Editing a nanobody against Micromonospora ribokinase

Target, ribokinase from Micromonospora: MLGRHHDDPTVAARELRKLGPRAAVVTAGPRGAAYSDADDTVLVPAQQVNVINTSGAGDTFLGTLAARLAHQFPLFHAVADGVAAATNFVRSGKQQ

Starting nanobody, numbered sequentially rather than by an antibody scheme: EVQLVESGGGLVQAGGSLRLSCVASGIITDDNLLAWYRQPPGNERDWVATILRRKLAYADSVKGRFTVSRDNAKNTLYLQMNSLEPEDTATYYCWDQKYNIWGQGTLVTVSS

This is the structural model for those sequences.
Amino acid sequence: MLGRHHDDPTVAARELRKLGPRAAVVTAGPRGAAYSDADDTVLVPAQQVNVINTSGAGDTFLGTLAARLAHQFPLFHAVADGVAAATNFVRSGKQQ
Amino acid sequence: EVQLVESGGGLVQAGGSLRLSCVASGIITDDNLLAWYRQPPGNERDWVATILRRKLAYADSVKGRFTVSRDNAKNTLYLQMNSLEPEDTATYYCWDQKYNIWGQGTLVTVSS
Repeated sequence: MLGRHHDDPTVAARELRKLGPRAAVVTAGPRGAAYSDADDTVLVPAQQVNVINTSGAGDTFLGTLAARLAHQFPLFHAVADGVAAATNFVRSGKQQ
Repeated sequence: EVQLVESGGGLVQAGGSLRLSCVASGIITDDNLLAWYRQPPGNERDWVATILRRKLAYADSVKGRFTVSRDNAKNTLYLQMNSLEPEDTATYYCWDQKYNIWGQGTLVTVSS
């Protein structure tokens, strides 16, 4: 079964947040990532690029996100950096 | 292509205030995540402040002294800097995440 009620990543992020966590992040591939918390739900867009290789884009996103959180960036900014890093990765074929 | 141009930097004594502006050549909206960074002389670029929709965040070193805001009608991001300290001396850059672009920077020098 597919096409649950969450084809829109912003809807999915909002519903996941309501399950308990104070914030939720849902990745959306070429569209970027959705971020939701108690105050707001937004799509953090990815720049459109010519893709060389998508393998490893998720790891690049998560690694960047974790590094920014370790340096005390707010989650919504860390998500934005993660999206940018993953986009650079798929365009270049290497981690930054 | 969208470009960002910072302005408003200069020399100010400790305790003073400055307001920086970052004007975008393209349209910005509330969905653009915009941020200020600064690069102290001889150091790496450090995060200062971020605005996304109504969400604001600040580095601990500037909380209570700096305020980020935007005017979408003018495609402009602002940084109000109050109670400036010599440690705030840096080149200040704006960043637009949507386009992954940086401005050229504006130099702020805070003398003791």

Every structure and binding outcome here is a computed prediction, and nothing has been measured.

1. The binder's Thr50 lies against target Phe76 and His77, hydrogen-bonding to the histidine, while its Leu52 touches target Val42 and Phe76. What does Thr50→Val + Leu52→Ala do? Result: The variant scores far below the starting design, which remains the running best. No reliable complex is predicted. Valine lacks the hydrogen-bonding hydroxyl and alanine offers less nonpolar surface, so either could be responsible.

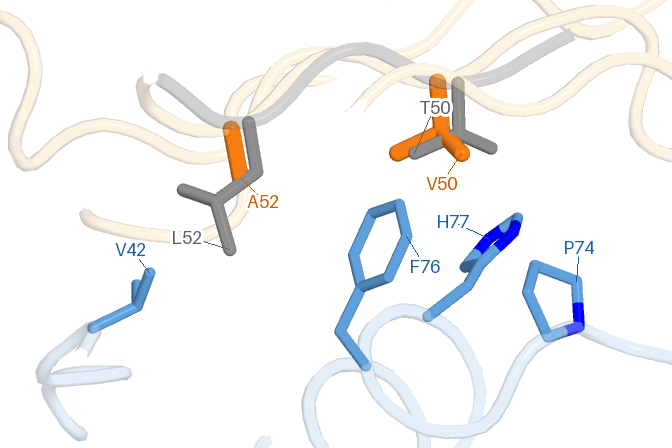
Thr50→Val + Leu52→Ala near target Val42, Phe76 and His77, with old side chains gray, new ones orange and target residues blue. These views use one predicted model apiece and draw its polar contacts as dashes; only those that persist from model to model count as bonds in the text.

2. In CDR1, the binder's Leu33 rests on the target's helical residues Phe76, His77 and Ala80. How does Leu33→Lys fare? Result: It falls far below the running best, with no dependable placement on the target. Burying a charged amine against this largely nonpolar patch is probably costly.

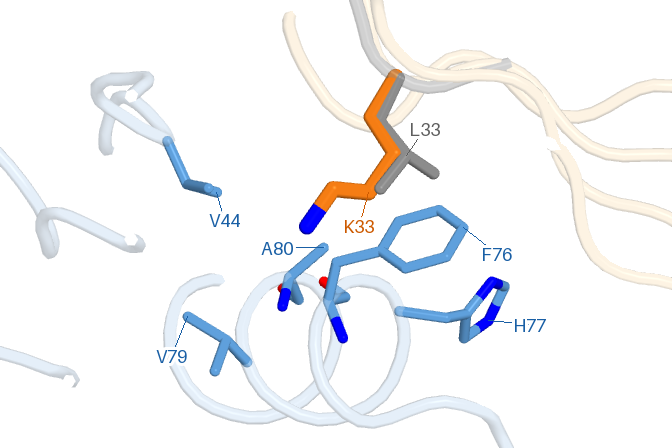
Leu33→Lys, overlaid on the earlier design's pose, near target Phe76, His77 and Ala80.

3. Tyr99, in the binder's CDR3, only grazes target Gln47. Does Tyr99→Phe change anything? Result: The two score about level, and the running best stays. Phenylalanine grazes Gln47 too, suggesting that the tyrosine's hydroxyl adds little.

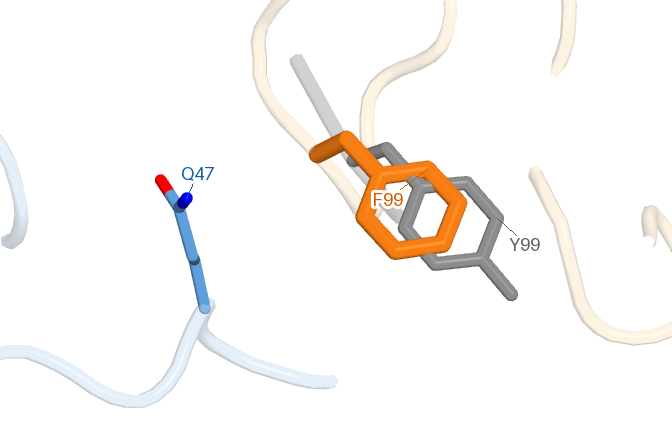
Tyr99→Phe beside target Gln47.

4. Next door, the binder's Lys98 touches Pro45 at the end of a target strand. What comes of Lys98→Leu? Result: This scores above the running best and replaces it. Leu98 keeps Pro45 and also reaches target Ala46 and Gln47, while binder Tyr99 settles against Gln47 and some CDR2 contacts shift. A branched nonpolar side chain likely suits this uncharged stretch better than lysine does.

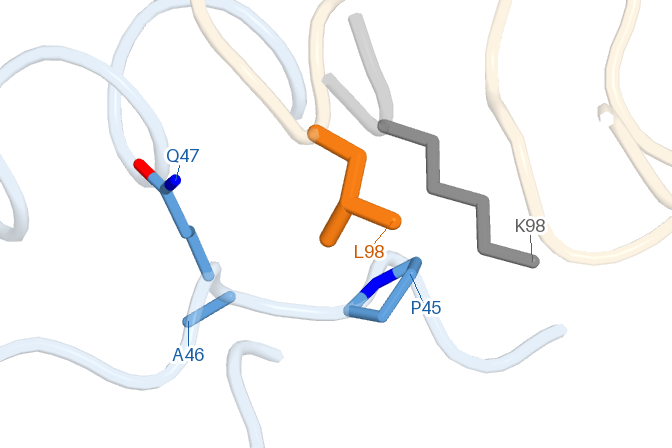
Lys98→Leu with target Pro45, Ala46 and Gln47.

5. The binder's CDR2 residue Lys55 forms a salt bridge with target Asp37 and touches Tyr35, Val42 and Phe76; its Tyr99 now leans on target Gln47. Where does Lys55→Arg + Tyr99→Phe land? Result: Below the running best. Arg55 adds a salt bridge to target Asp40 and a hydrogen bond to Tyr35, but leaves Val42. Phe99 only brushes Gln47, and binder Leu98 loses target Ala46 and Gln47. The lost packing may outweigh the polar gains, though this pair cannot show which edit is responsible.

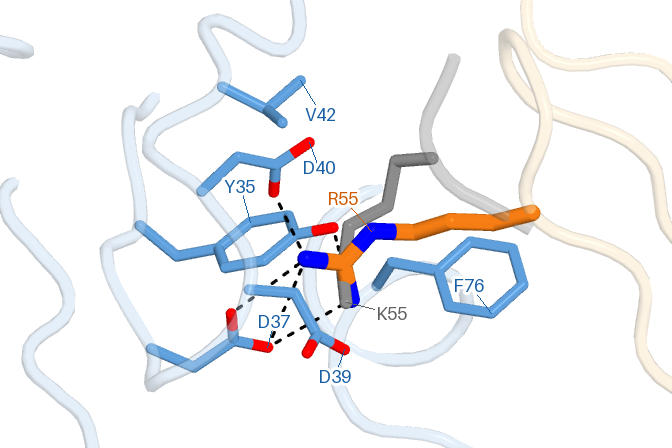
Lys55→Arg among target Tyr35, Asp37, Asp40, Val42 and Phe76.

6. Asn100, in the binder's CDR3, has no lasting contact with the target. Will Asn100→Ala matter? Result: The edit scores below the running best. Alanine makes no lasting contact either, but elsewhere binder Tyr37 and Trp95 lose packing against target His77, and CDR2 contacts rearrange. The effect seems indirect, perhaps through the shape of CDR3.

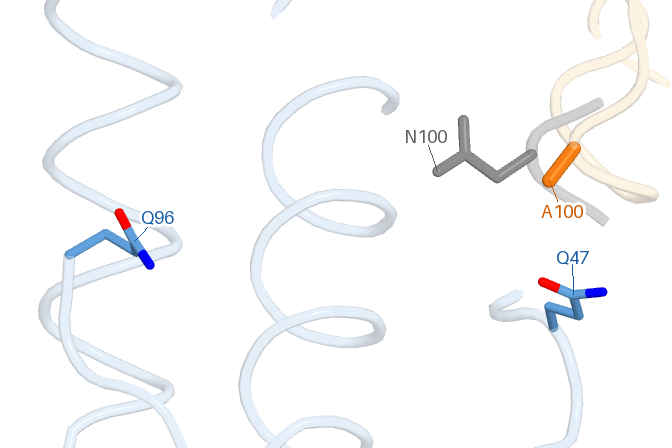
Asn100→Ala with target Gln47 and Gln96.

7. What about Lys55→Arg alone, replacing the binder lysine that pairs with target Asp37 and touches Tyr35, Val42 and Phe76? Result: It scores below the running best. Arginine again bridges Asp37 and Asp40 and hydrogen-bonds to Tyr35, but it leaves Val42, and binder Leu52 loses target Val42 and Val44. In this setting, the extra salt bridge apparently does not repay the disturbed packing.

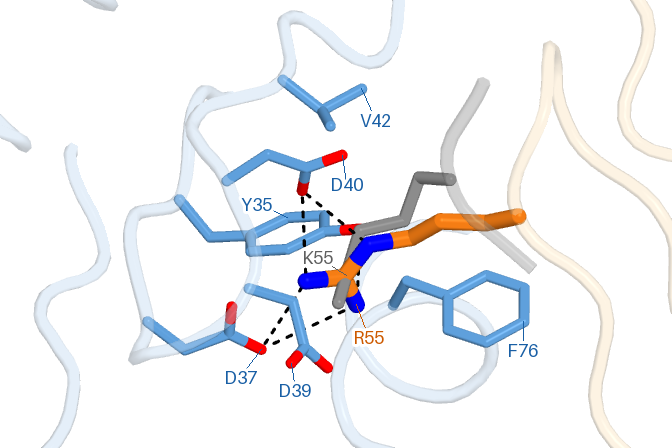
Lys55→Arg with target Tyr35, Asp37, Asp40, Val42 and Phe76.

8. The binder's Leu52 spans target Val42, Val44 and Phe76. How does Leu52→Met compare? Result: Methionine comes in below the running best. It keeps Val44 and Phe76 but not Val42, and binder Gln97 loses its hydrogen bond to the backbone of target Pro45. Both side chains are nonpolar, so leucine's branched shape is probably the better fit.

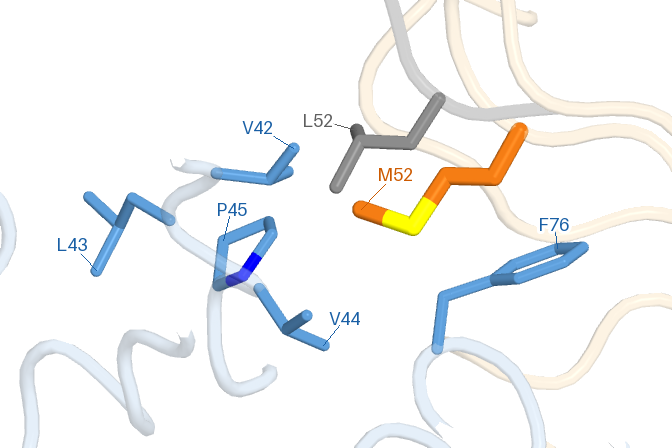
Leu52→Met near target Val42, Val44 and Phe76.

9. The binder's Arg54 barely reaches target Asp40, and its Tyr99 rests on target Gln47. What follows from Arg54→Lys + Tyr99→Asn? Result: The pair scores far below the running best, and its position on the target is uncertain. The first edit keeps a positive charge while the second removes an aromatic ring, which makes the second the likelier cause.

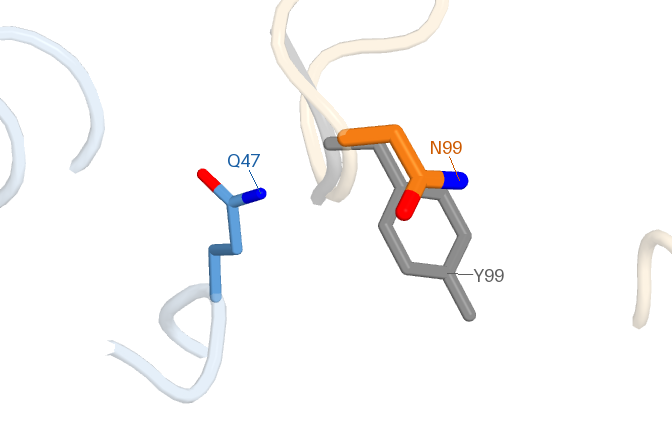
Tyr99→Asn next to target Gln47.

10. And Tyr99→Asn by itself, changing only the binder residue that lies against target Gln47? Result: This too scores far below the running best, without a credible complex, so the edit is enough to do the damage. Since phenylalanine was tolerated in the starting design, the ring seems to be what counts. The modest Gln47 contact hardly explains so large a drop; the ring may also support CDR3.

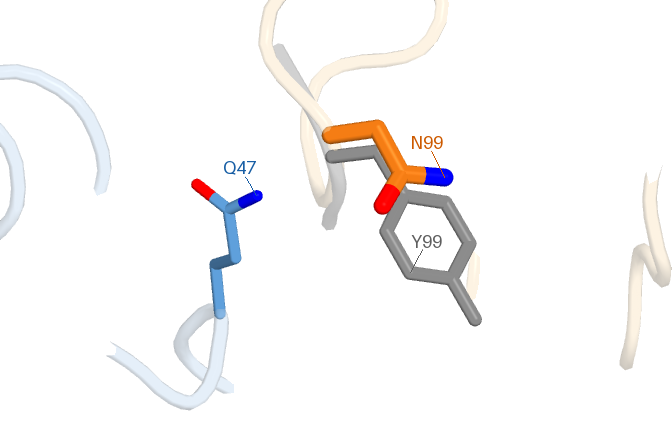
Tyr99→Asn and target Gln47.

11. The binder's Leu33 currently touches target Phe76 and Ala80. What happens with Leu33→Gln, which is polar but uncharged? Result: Glutamine lands far below the running best, and no trustworthy pose emerges. Taken with the lysine variant, this suggests that the position needs a hydrophobic side chain and that avoiding charge is not enough.

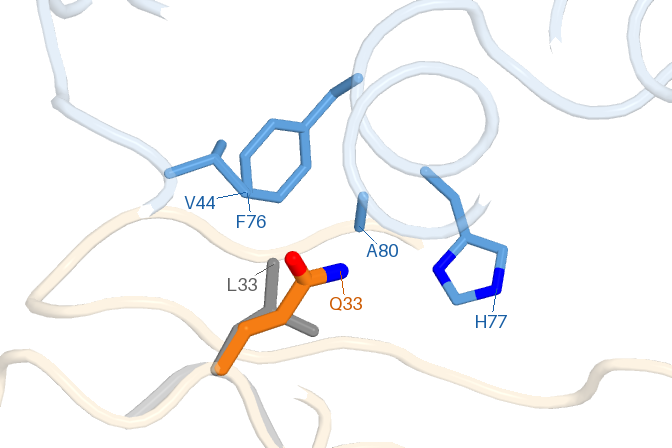
Leu33→Gln, superimposed on the earlier design's pose, near target Phe76, His77 and Ala80.

12. The binder's Gln97 touches target Ala80 and hydrogen-bonds to the Pro45 backbone, while its Lys55 contacts target Asp37, Tyr35, Val42 and Phe76. How does Lys55→Arg + Gln97→His turn out? Result: The pair scores far above the running best, and both edits are carried forward. His97 retains glutamine's contacts and adds packing against target Val44 and Pro45. Arg55 bridges Asp37 and Asp40 and hydrogen-bonds to the Asp40 backbone, and binder Asp31 now meets target Pro45. Because Arg55 alone scored below the same design, the gain probably comes from histidine, whose ring can both pack and hydrogen-bond, or from the two acting together.

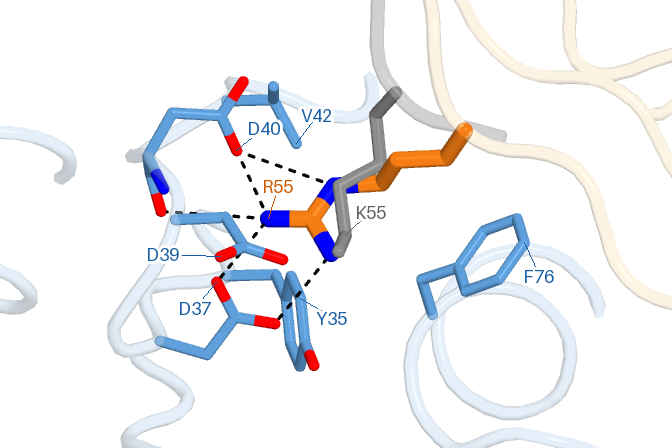
Lys55→Arg surrounded by target Tyr35, Asp37, Asp40 and Phe76.

13. The binder's Tyr99 is back to skimming target Gln47. What does the larger ring of Tyr99→Trp bring? Result: It scores roughly even with the running best, which is kept. Tryptophan makes fuller contact with Gln47 to no clear benefit, consistent with any of the tested aromatic rings serving here.

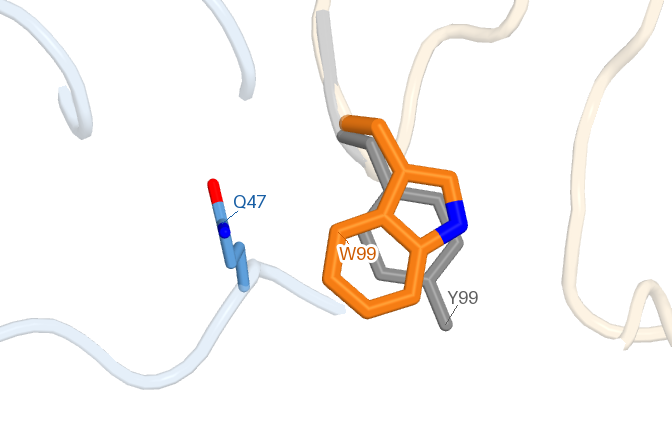
Tyr99→Trp alongside target Gln47.

14. The binder's Leu52 now touches target Phe76, and its Trp95 lies on His77 and Asp81 of the target helix. What is the effect of Leu52→Asp + Trp95→Ala? Result: A score far below the running best, with no convincing docked arrangement. Aspartate would put a charge beside a nonpolar ring, and alanine would strip a broad surface from the helix. Their shares of the loss cannot be separated.

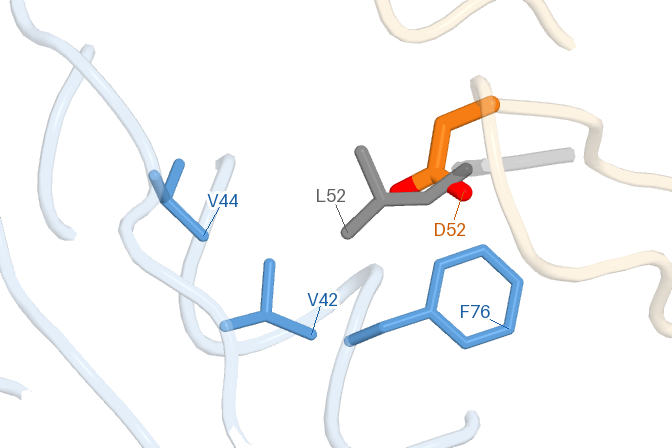
Leu52→Asp near target Val42, Val44 and Phe76.

15. Leu56, in the binder's CDR2, has only a glancing contact with target Phe76. Where does Leu56→Ala leave the design? Result: It scores above the running best and takes its place. Alanine also just grazes Phe76, but neighbouring binder Arg55 gains packing and a salt bridge with target Asp39, giving up Tyr35 and the Asp40 backbone hydrogen bond. The smaller side chain may let CDR2 settle toward the target's acidic loop.

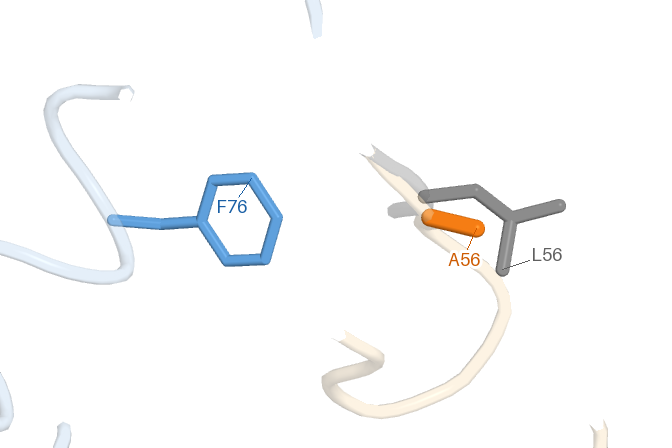
Leu56→Ala beside target Phe76.

16. The binder's Asp31 touches target Pro45, and its Leu98 covers Pro45, Ala46 and Gln47. What do we get from Asp31→Arg + Leu98→Glu? Result: The variant drops far below the running best, and the binding mode is unresolved. Glutamate would restore a charge where leucine outscored lysine, but the bulk and reversed charge of Arg31 could also be responsible.

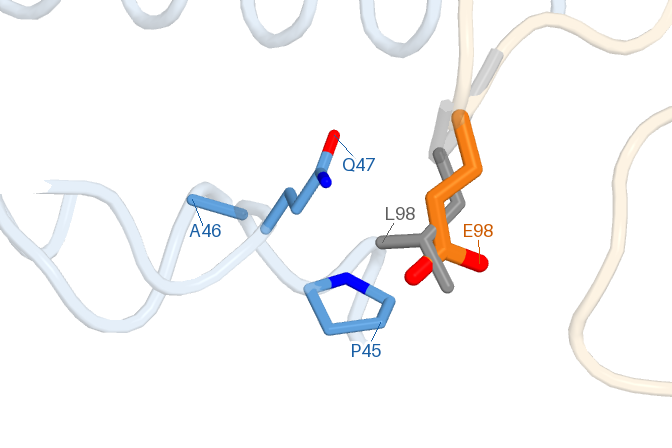
Leu98→Glu with target Pro45, Ala46 and Gln47.

17. With binder Asp31 against target Pro45, and binder Thr50 touching target Phe76 and hydrogen-bonding to His77, how does Asp31→Trp + Thr50→Ile score? Result: Far below the running best, with no well-defined complex. As in trial 1, position 50 loses its hydroxyl, which points to the His77 hydrogen bond. Both trials include a second edit, however, and here tryptophan may crowd Pro45.

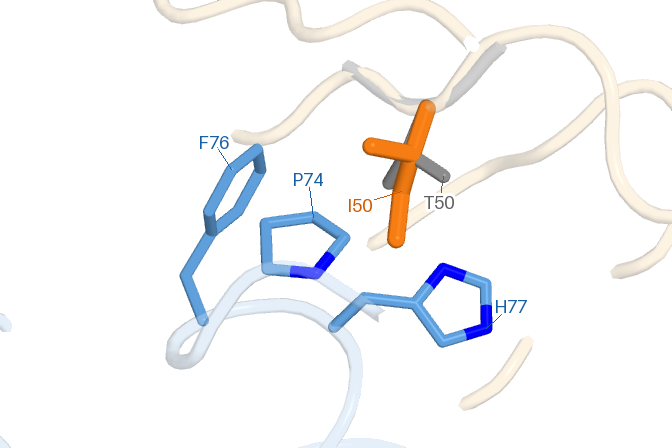
Thr50→Ile, laid onto the earlier design's pose, near target Pro74, Phe76 and His77.

The overall best is the design from trial 15, carrying Lys55→Arg + Leu56→Ala + Gln97→His + Lys98→Leu. It scores far above the start, and its interface is predicted with confidence.

Final sequence: EVQLVESGGGLVQAGGSLRLSCVASGIITDDNLLAWYRQPPGNERDWVATILRRRAAYADSVKGRFTVSRDNAKNTLYLQMNSLEPEDTATYYCWDHLYNIWGQGTLVTVSS

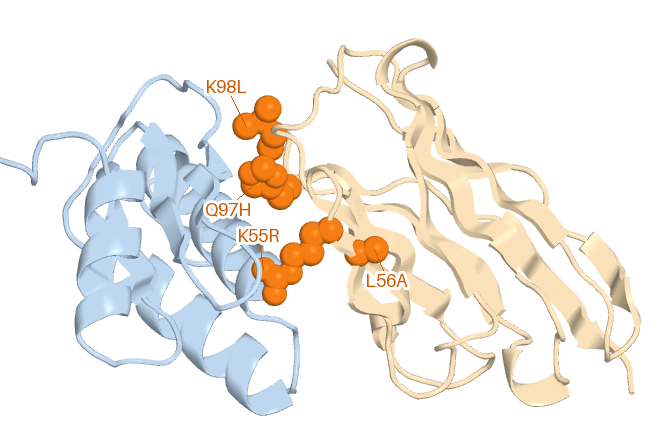
The final complex, with the target pale blue, the binder pale orange and side chains that differ from the start as orange spheres.

What, then, does this target want? The predictions favor hydrophobic cover over its Phe76, His77 and Ala80, supplied by binder Leu33, Leu52 and Trp95, with Tyr37 and Thr50 hydrogen-bonding to His77 and Trp47 resting on target Phe73 and Pro74. Along the target's Val44 to Gln47, they favor a ring that also hydrogen-bonds at binder position 97 and leucine at 98. The target's Asp37, Asp39 and Asp40 suit a positive residue at binder position 55, though arginine comes out ahead only alongside His97, and a small residue at 56 helps further. Binder position 99 does best with an aromatic ring, and 100 with its asparagine.

The predictions argue against polar or charged side chains at binder position 33, methionine at 52, asparagine at 99 and alanine at 100. Less certainly, because the evidence comes from paired edits, they also disfavor removing the hydroxyl at 50, shrinking 52 or 95, enlarging 31, and placing an acid at 52 or 98.